The target is the CRISPR system Cms protein Csm2 from Negativicutes.

Target sequence: MMLEENKIVDRAQQVMGNLSRKGQMVTTSQIRKFLTAVNTVTEKVNAYKLEKTDEYDTLPVELQAQIKYLKVKLAYQIGRNRSKWGNPVEDFEKEAGLISLIDGIKSSTKEYEKFAHYIEALVAFHKFYGGKD

Starting antibody Fv, with heavy and light chains each numbered sequentially: VH: DVQLQESGPSLVKPSQTLSLTCSVTGDSIKRYFLSWIRKFPGNRLEYMGYVNKYGETAYNPSLKSRISITRDTSKNQYYLDLNSVTTEDTATYYCANNGDDYWGQGTLVTVSA VL: DIVLTQSPATLSVTPGNSVSLSCRASQSVFNNLHWYQQKSHESPRLLIKYTTYSESGIPSRFSGSGSGTDFTLSINSVETEDFGMYFCQQSNFDSFTFGGGTKLEIK

A model of the two together, with the target as the first chain:
């Protein structure tokens, strides 16, 4: 699954609106380690981009591996937040489609940047809809 | 293990209010998002509305003027009221934990003079 | 509002053969598309949520695919217990909706 550039913000708003209306909103603390990992990878991708002028950028294998590892960070938070009453982190992951989007990045610098913008928009709308820390 | 069961009248006259109860066992309803869904005789499903774990509701726009979904956490029950029914409201009515495996058995309600 | 169009309306199949059921959305619903089965005299049963995730206890012959506006439920080697109605449902917009259904029947 891939994001269209012109729909990133609309998608993020819809995800958080849906979770809010359903009473399934995740807290920031429940996904903090995942969000921190995304920020770290984004900084590394930005540094890589500053060294490149090629319009056909592909990510080095090391960054591709770190992007795939974002799934591990997310899976850890899903597992630690499981209870008989539900799993807000799993609801967030499934509503936002994060694992599928991470898989779709592969080696593409451009796809990672769209993913990073989507995460930023999700965080913004989480706060907009009254999500708690 | 959570179980849901619909109850209420099987026959309602036109212009009356259809009132159904969804009784839940196995857990407290304070933690659930519950939907009302109906199946018409032609095997078409219609999503009627839901109530979330905070007691907030959303309704199908086509029903919004006539529908009410409520709950009583002390009785562990959800309720559906559909006002001003017609024969076109004849259907099997289900309560369900939305998107999950927990559905009631369904109750057939016939609207007939 | 979002319209989900299921095709075909009826699908006749000999047990042991494989089939695919189509659901098309009038607008993108991303991955927020779910599949239900309803056999005669039973409540609906969730098979697949979020396009591809099989629910616990669902036989592996059921699988989902697609994205955006075009979605498919595949049943490999249909068994006699699989006959019944199949519905798609979207949860990406405020007003949840069901498709019109596909009846799977014995050929």
């Amino acid at each position: 699954m891939m994001l269209e550039e012109n729909k990133i913000v609309d998608r993020a708003q819809q995800v958080m609106g849906n979770l809010s209306r359903k009473g399934q909103m995740v807290t920031t603390s429940q996904i903090r380690k995942f969000l921190t990992a995304v920020n770290t990878v984004t900084e590394k991708v930005n540094a890589y981009k500053l060294e490149k002028t090629d319009e056909y950028d592909t990510l080095p294998v090391e960054l591709q591996a770190q992007i795939k590892y974002l799934k591990v960070k997310l899976a850890y938070q899903i597992g630690r937040n499981r209870s008989k009453w539900g799993n807000p982190v799993e609801d967030f992951e499934k509503e936002a489609g994060l694992i599928s989007l991470i898989d779709g990045i592969k080696s593409s610098t451009k796809e990672y940047e769209k993913f990073a913008h989507y995460i930023e928009a999700l965080v913004a709308f989480h706060k907009f809809y009254g999500g708690k820390d | 293990d959570v179980q849901l069961q619909e109850s209420g009248p099987s026959l309602v006259k036109p212009s009356q209010t259809l009132s159904l109860t969804c009784s839940v066992t196995g857990d407290s309803i304070k933690r659930y998002f519950l939907s009302w869904i109906r199946k018409f005789p032609g095997n078409r499903l219609e999503y009627m509305g839901y109530v979330n774990k905070y007691g907030e509701t959303a309704y199908n726009p086509s029903l919004k003027s006539r529908i009410s979904i409520t709950r009583d956490t002390s009785k562990n029950q959800y309720y559906l009221d559909l006002n001003s029914v017609t024969t076109e409201d004849t259907a099997t009515y289900y309560c369900a934990n939305n998107g999950d495996d927990y559905w009631g058995q369904g109750t057939l309600v016939t609207v007939s003079a | 509002d979002i319209v989900l169009t299921q095709s075909p309306a009826t699908l006749s199949v000999t047990p042991g053969n494989s089939v695919s059921l189509s659901c098309r959305a009038s607008q993108s619903v991303f991955n927020n598309l779910h599949w239900y089965q309803q056999k005669s005299h039973e409540s609906p049963r969730l098979l697949i949520k979020y396009t591809t995730y099989s629910e616990s206890g669902i036989p592996s012959r059921f699988s989902g695919s697609g994205s955006g506006t075009d979605f498919t439920l595949s049943i490999n080697s249909v068994e006699t217990e699989d006959f019944g109605m199949y519905f798609c449902q979207q949860s990406n917009f405020d007003s949840f909706t069901f498709g019109g259904g596909t009846k799977l029947e014995i050929k």

All structures and binding effects here are predictions from evaluating computed models of the complex, not measurements.

## Mutant 1

The first edits are heavy Tyr50Arg and Asn52Asp. Heavy Tyr50 grazes target Arg21, while heavy Asn52 hydrogen-bonds to that residue's backbone and rests against target Lys22. Predicted binding is far weaker than for the starting design, which remains the current lead. No reliable pose emerges. The new arginine may repel this basic patch, but the effects of the two edits cannot be separated.

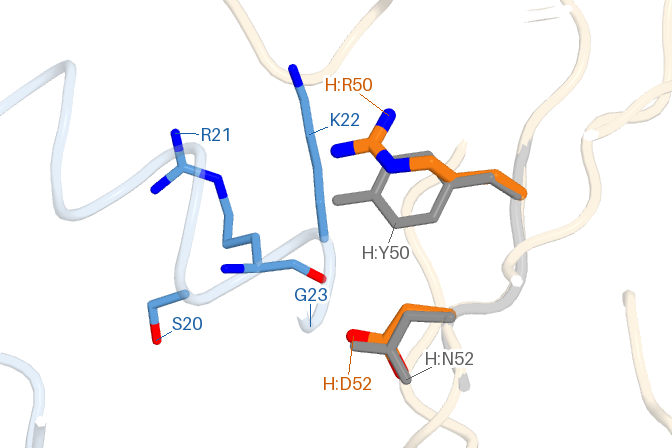
Heavy Tyr50Arg and Asn52Asp are laid onto the earlier pose near target Arg21 and Lys22, with old side chains gray, new ones orange and target residues blue. The close-ups each come from a single predicted structure, whose polar contacts are dashed; a bond that most other predictions lack is treated as absent in the text.

## Mutant 2

Light Asn32Lys replaces an amide that hydrogen-bonds to target Glu95. Predicted affinity falls sharply, and the antibody cannot be placed with confidence. Although lysine complements glutamate in charge, it may be too long for this site or come too near target Arg11.

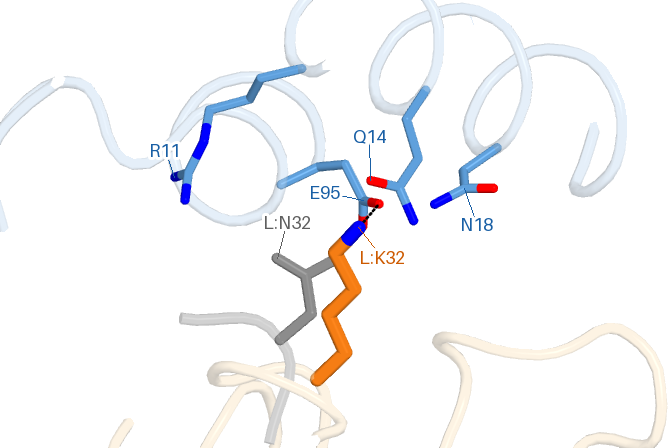
Light Asn32Lys is shown with target Arg11, Gln14, Asn18 and Glu95.

## Mutant 3

Light Tyr50Arg is paired with light Asp94Phe. The tyrosine lies against target Lys94 and Glu95, hydrogen-bonding to the latter, and the aspartate forms a salt bridge with target Arg21. The mutant is far inferior by the score. Its contacts are uncertain, but losing either the aromatic surface or the charge pair could be costly.

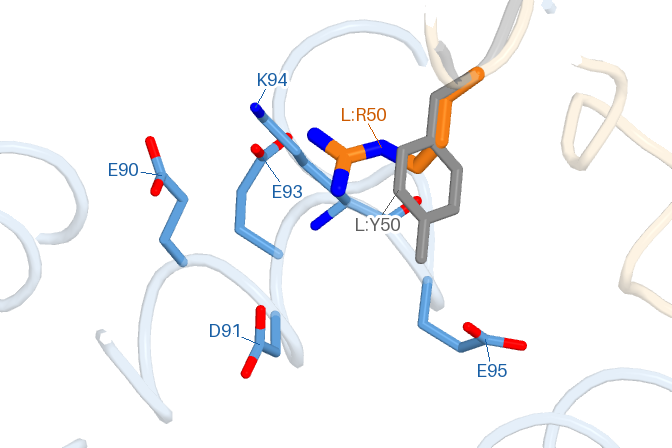
Light Tyr50Arg is overlaid on the earlier pose beside target Glu93, Lys94 and Glu95.

## Mutant 4

Light Tyr53Arg alters a residue that only brushes target Glu93, Lys94 and Ile99. Predicted binding is much weaker, with no dependable pose. Such faint contacts do not explain the loss, though added positive charge near target Lys94 may contribute.

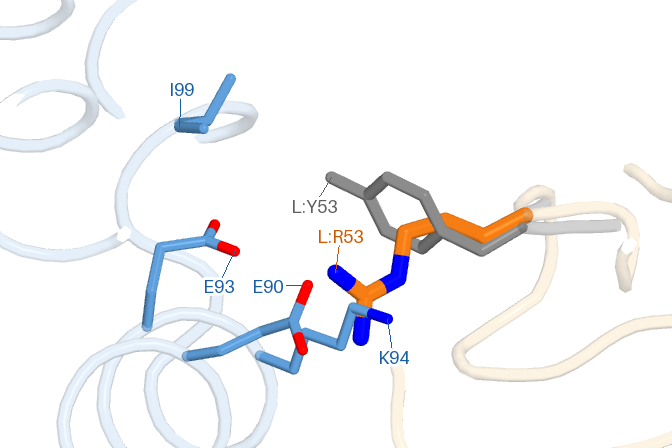
Light Tyr53Arg is superimposed on the earlier pose near target Glu93, Lys94 and Ile99.

## Mutant 5

Heavy Arg31Tyr and Ala58Tyr come together. The arginine rests on target Trp85, and the alanine has no consistent contact. The modelled interface improves, making this mutant the current lead.

Heavy Tyr31 keeps the contact with target Trp85, heavy Tyr58 has no steady partner, and light Asn92 loses a backbone hydrogen bond to target Asn18. An aromatic ring may suit the tryptophan better than a flexible, charged side chain does, although neither edit is tested alone.

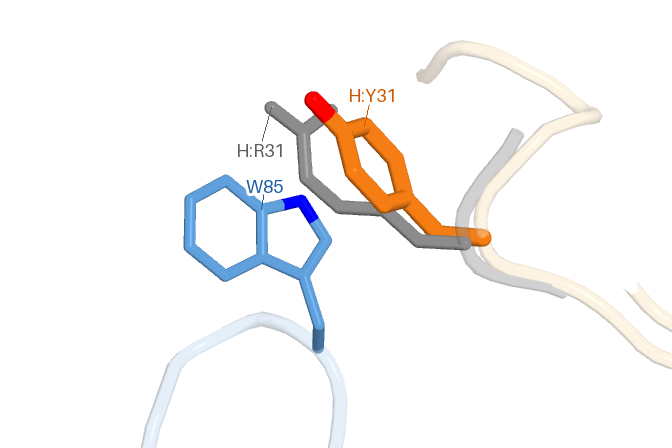
Heavy Arg31Tyr is shown beside target Trp85.

## Mutant 6

Heavy Glu56Thr accompanies light Asn92His. The glutamate skims target Ser20, and the asparagine sits against target Gln14. Predicted affinity falls far below that of the current lead, and the pose is unresolved. A histidine ring may fit poorly where the smaller amide sits, but the heavy-chain edit could also be responsible.

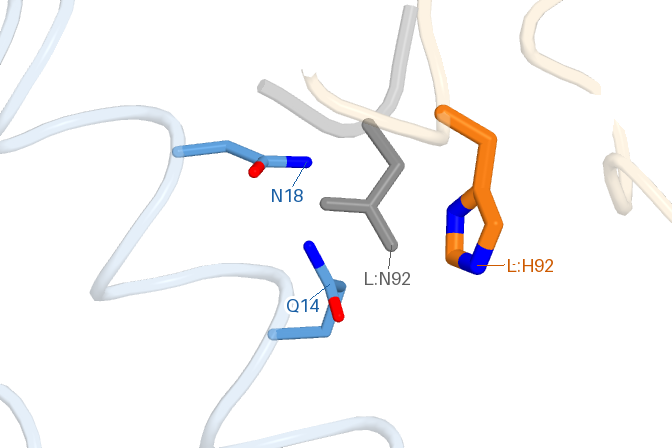
Light Asn92His appears with target Gln14 and Asn18.

## Mutant 7

Light Phe93Ser shrinks a residue that leans on target Arg21 and makes a backbone hydrogen bond to target Asn18. Predicted binding is stronger, and the edit joins the current lead.

The serine only grazes the target. Its neighbours gain contacts, however: light Asn92 hydrogen-bonds to target Asn18, and light Asp94 settles against target Arg21. Meanwhile, heavy Phe33 loosens from target Lys22, and light Asn31 from target Met1. Removing the bulky ring probably lets the loop seat better, so an edit can help without making close contacts itself.

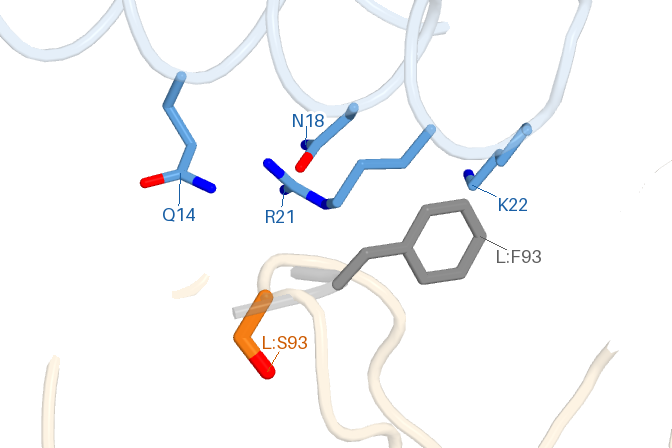
Light Phe93Ser is shown with target Gln14, Asn18, Arg21 and Lys22.

## Mutant 8

The edits are heavy Asn52Ser and light Ser93Asn. Heavy Asn52 still bonds to the backbone of target Arg21 and touches target Lys22, whereas light Ser93 lies loosely by target Gln14, Asn18 and Arg21. The modelled interface deteriorates severely, leaving no trustworthy pose. Serine may be too short to keep the heavy-chain hydrogen bond, or renewed bulk at light position 93 may disturb its loop.

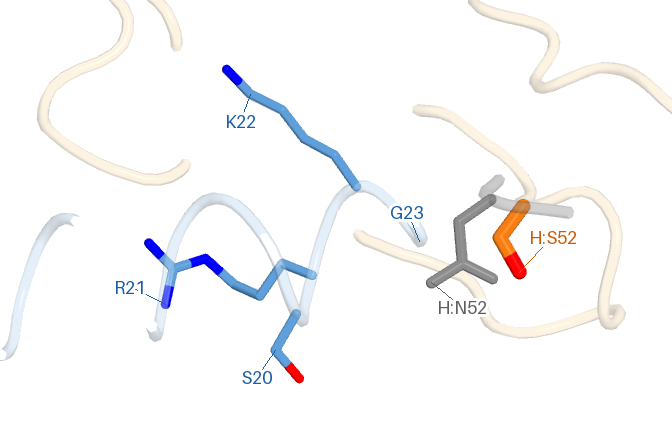
Heavy Asn52Ser is laid onto the earlier pose beside target Ser20 through Gly23.

## Mutant 9

Heavy Lys53Thr is combined with light Phe30Met. The lysine hydrogen-bonds to the backbone of target Gly23, and the phenylalanine lies across target Arg11 and Gln14. By the score, this mutant is greatly inferior to the current lead. New contacts cannot be assigned, but threonine lacks lysine's reach and methionine lacks a flat ring, and either difference might matter.

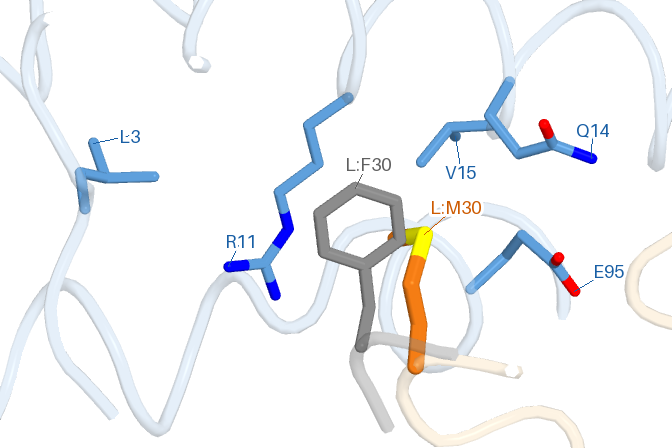
Light Phe30Met appears among target Leu3, Arg11, Gln14, Val15 and Glu95.

## Mutant 10

Light Asn31Ser shortens a residue that hydrogen-bonds to the backbone of target Lys94. Predicted affinity falls steeply, and no convincing complex results. A backbone partner has little freedom to move toward a shorter side chain, which may be why this conservative edit costs so much.

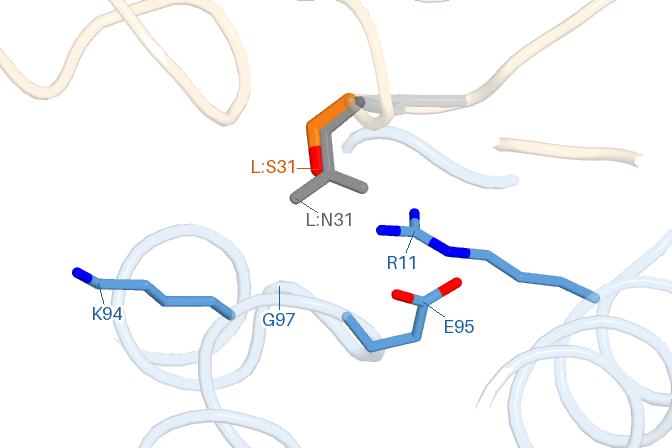
Light Asn31Ser is overlaid on the earlier pose near target Arg11, Lys94, Glu95 and Gly97.

## Mutant 11

Light Phe96Lys replaces a ring that rests against target Lys22. Predicted binding becomes far weaker, and the placement is uncertain. The ring probably shelters the hydrocarbon part of the target lysine, whereas a second lysine brings like charges together.

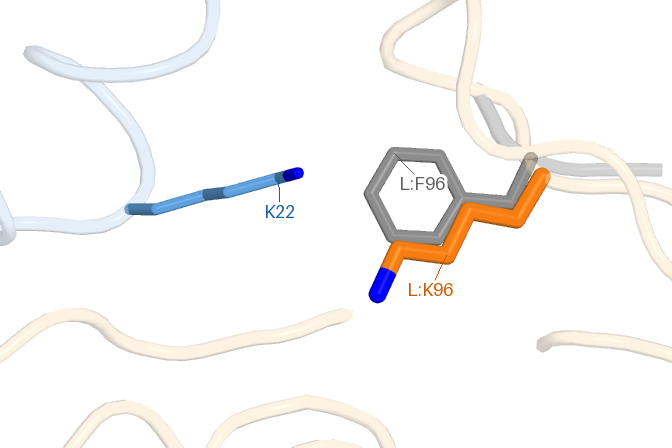
Light Phe96Lys is shown beside target Lys22.

## Mutant 12

Heavy Phe33Leu and light Phe96Trp both alter neighbours of target Lys22, which heavy Phe33 now scarcely reaches and light Phe96 contacts closely. Predicted affinity rises, and both edits pass into the current lead.

Both new side chains press against target Lys22, and light Tyr50 gains a hydrogen bond to it. Heavy Tyr32 also meets target Trp85, while heavy Lys53 loses its bond to target Gly23. Together, leucine and tryptophan seem to form a snugger pocket for the target lysine, though their separate contributions are unknown.

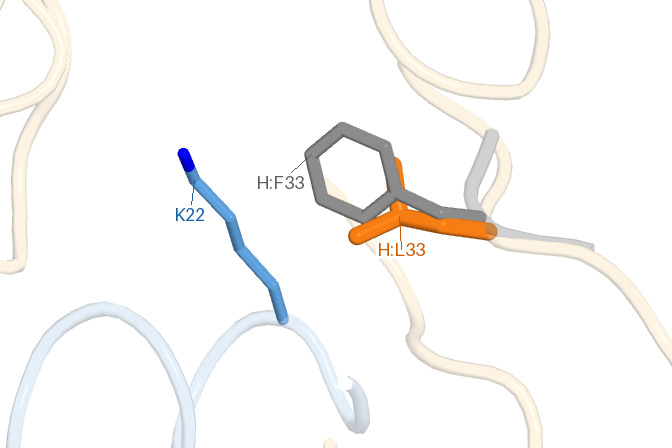
Heavy Phe33Leu is shown next to target Lys22.

## Mutant 13

Heavy Tyr50Gly is paired with heavy Asn52Asp. The tyrosine now rests on target Arg21, and the asparagine bonds to that residue's backbone while touching target Lys22 and Gly23. The modelled interface deteriorates greatly, with no credible pose. Glycine removes a packing surface, and an aspartate side chain cannot donate a hydrogen bond as asparagine does. Either loss might outweigh any attraction to the basic patch.

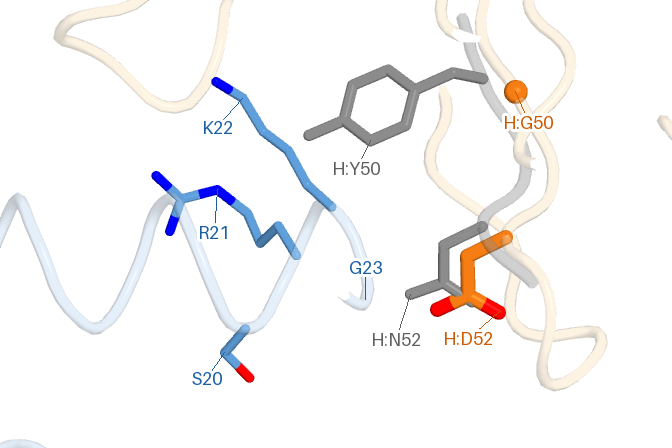
Heavy Tyr50Gly and Asn52Asp are superimposed on the earlier pose near target Ser20 through Gly23.

## Mutant 14

Light Asn31Glu and Asn92Leu replace two amides. The first bonds to the backbone of target Lys94; the second lies against target Gln14, with a backbone hydrogen bond there and a hydrogen bond to target Asn18. Predicted binding is much weaker, and the contacts are unresolved. A plausible cause is that neither new side chain can donate a hydrogen bond.

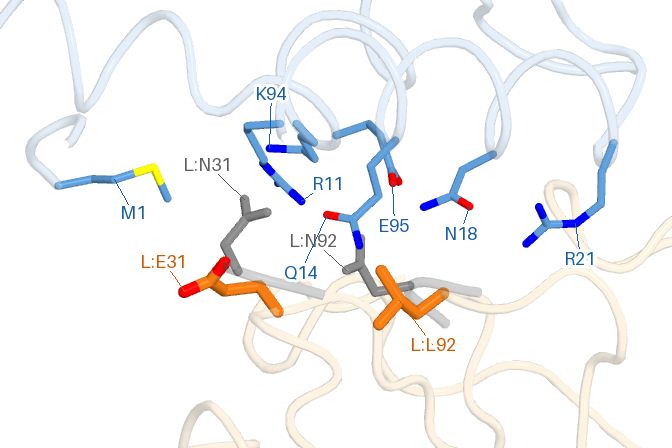
Light Asn31Glu and Asn92Leu appear with target residues including Gln14, Asn18 and Lys94.

## Mutant 15

Light Phe30Arg replaces the ring lying on target Arg11 and Gln14. The mutant is far inferior by the score and yields no reliable pose. Repulsion from target Arg11 is possible, but loss of the ring would also account for the earlier mutant carrying a neutral methionine here.

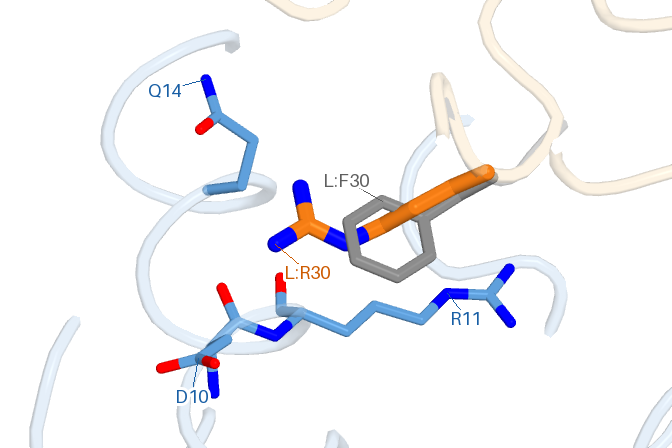
Light Phe30Arg is laid onto the earlier pose beside target Asp10, Arg11 and Gln14.

## The final design

Mutant 12 is the best overall, with a confidently modelled interface and far stronger predicted binding than the starting design. It carries heavy Arg31Tyr, Phe33Leu and Ala58Tyr, together with light Phe93Ser and Phe96Trp.

Final sequence: VH: DVQLQESGPSLVKPSQTLSLTCSVTGDSIKYYLLSWIRKFPGNRLEYMGYVNKYGETYYNPSLKSRISITRDTSKNQYYLDLNSVTTEDTATYYCANNGDDYWGQGTLVTVSA VL: DIVLTQSPATLSVTPGNSVSLSCRASQSVFNNLHWYQQKSHESPRLLIKYTTYSESGIPSRFSGSGSGTDFTLSINSVETEDFGMYFCQQSNSDSWTFGGGTKLEIK

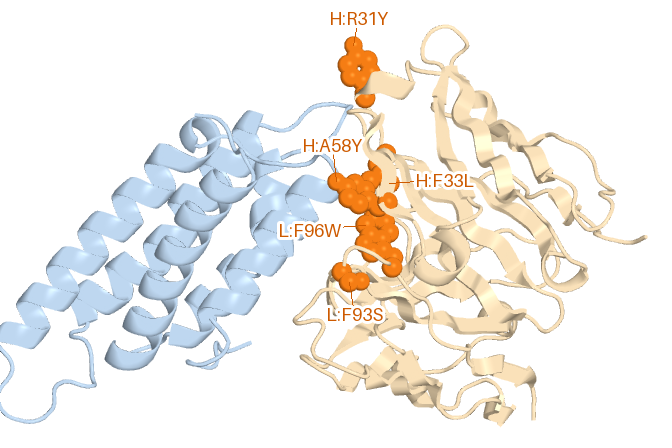
The final complex shows the target in pale blue, the antibody in pale orange and the changed side chains as orange spheres.

The predictions favor aromatic and nonpolar surfaces against the target's long basic side chains. Heavy Leu33 and light Trp96 flank target Lys22, heavy Tyr50 and Tyr58 meet target Arg21, light Phe30 covers target Arg11, and light Tyr50 and Tyr53 lie against target Lys94. Heavy Tyr31 and Tyr32 add aromatic packing at target Trp85.

They also favor keeping the hydrogen-bonding asparagines: light Asn31 and heavy Asn52 for the target backbone, light Asn32 for target Glu95, and light Asn92 for target Gln14 and Asn18. The evidence is clearest at light positions 31 and 32, where edits are tested singly. At light position 93, a small serine is preferred to phenylalanine.

The changes to avoid, by these predictions, are altering the length or chemistry of those amides and placing arginine or lysine near the target's own positive charges.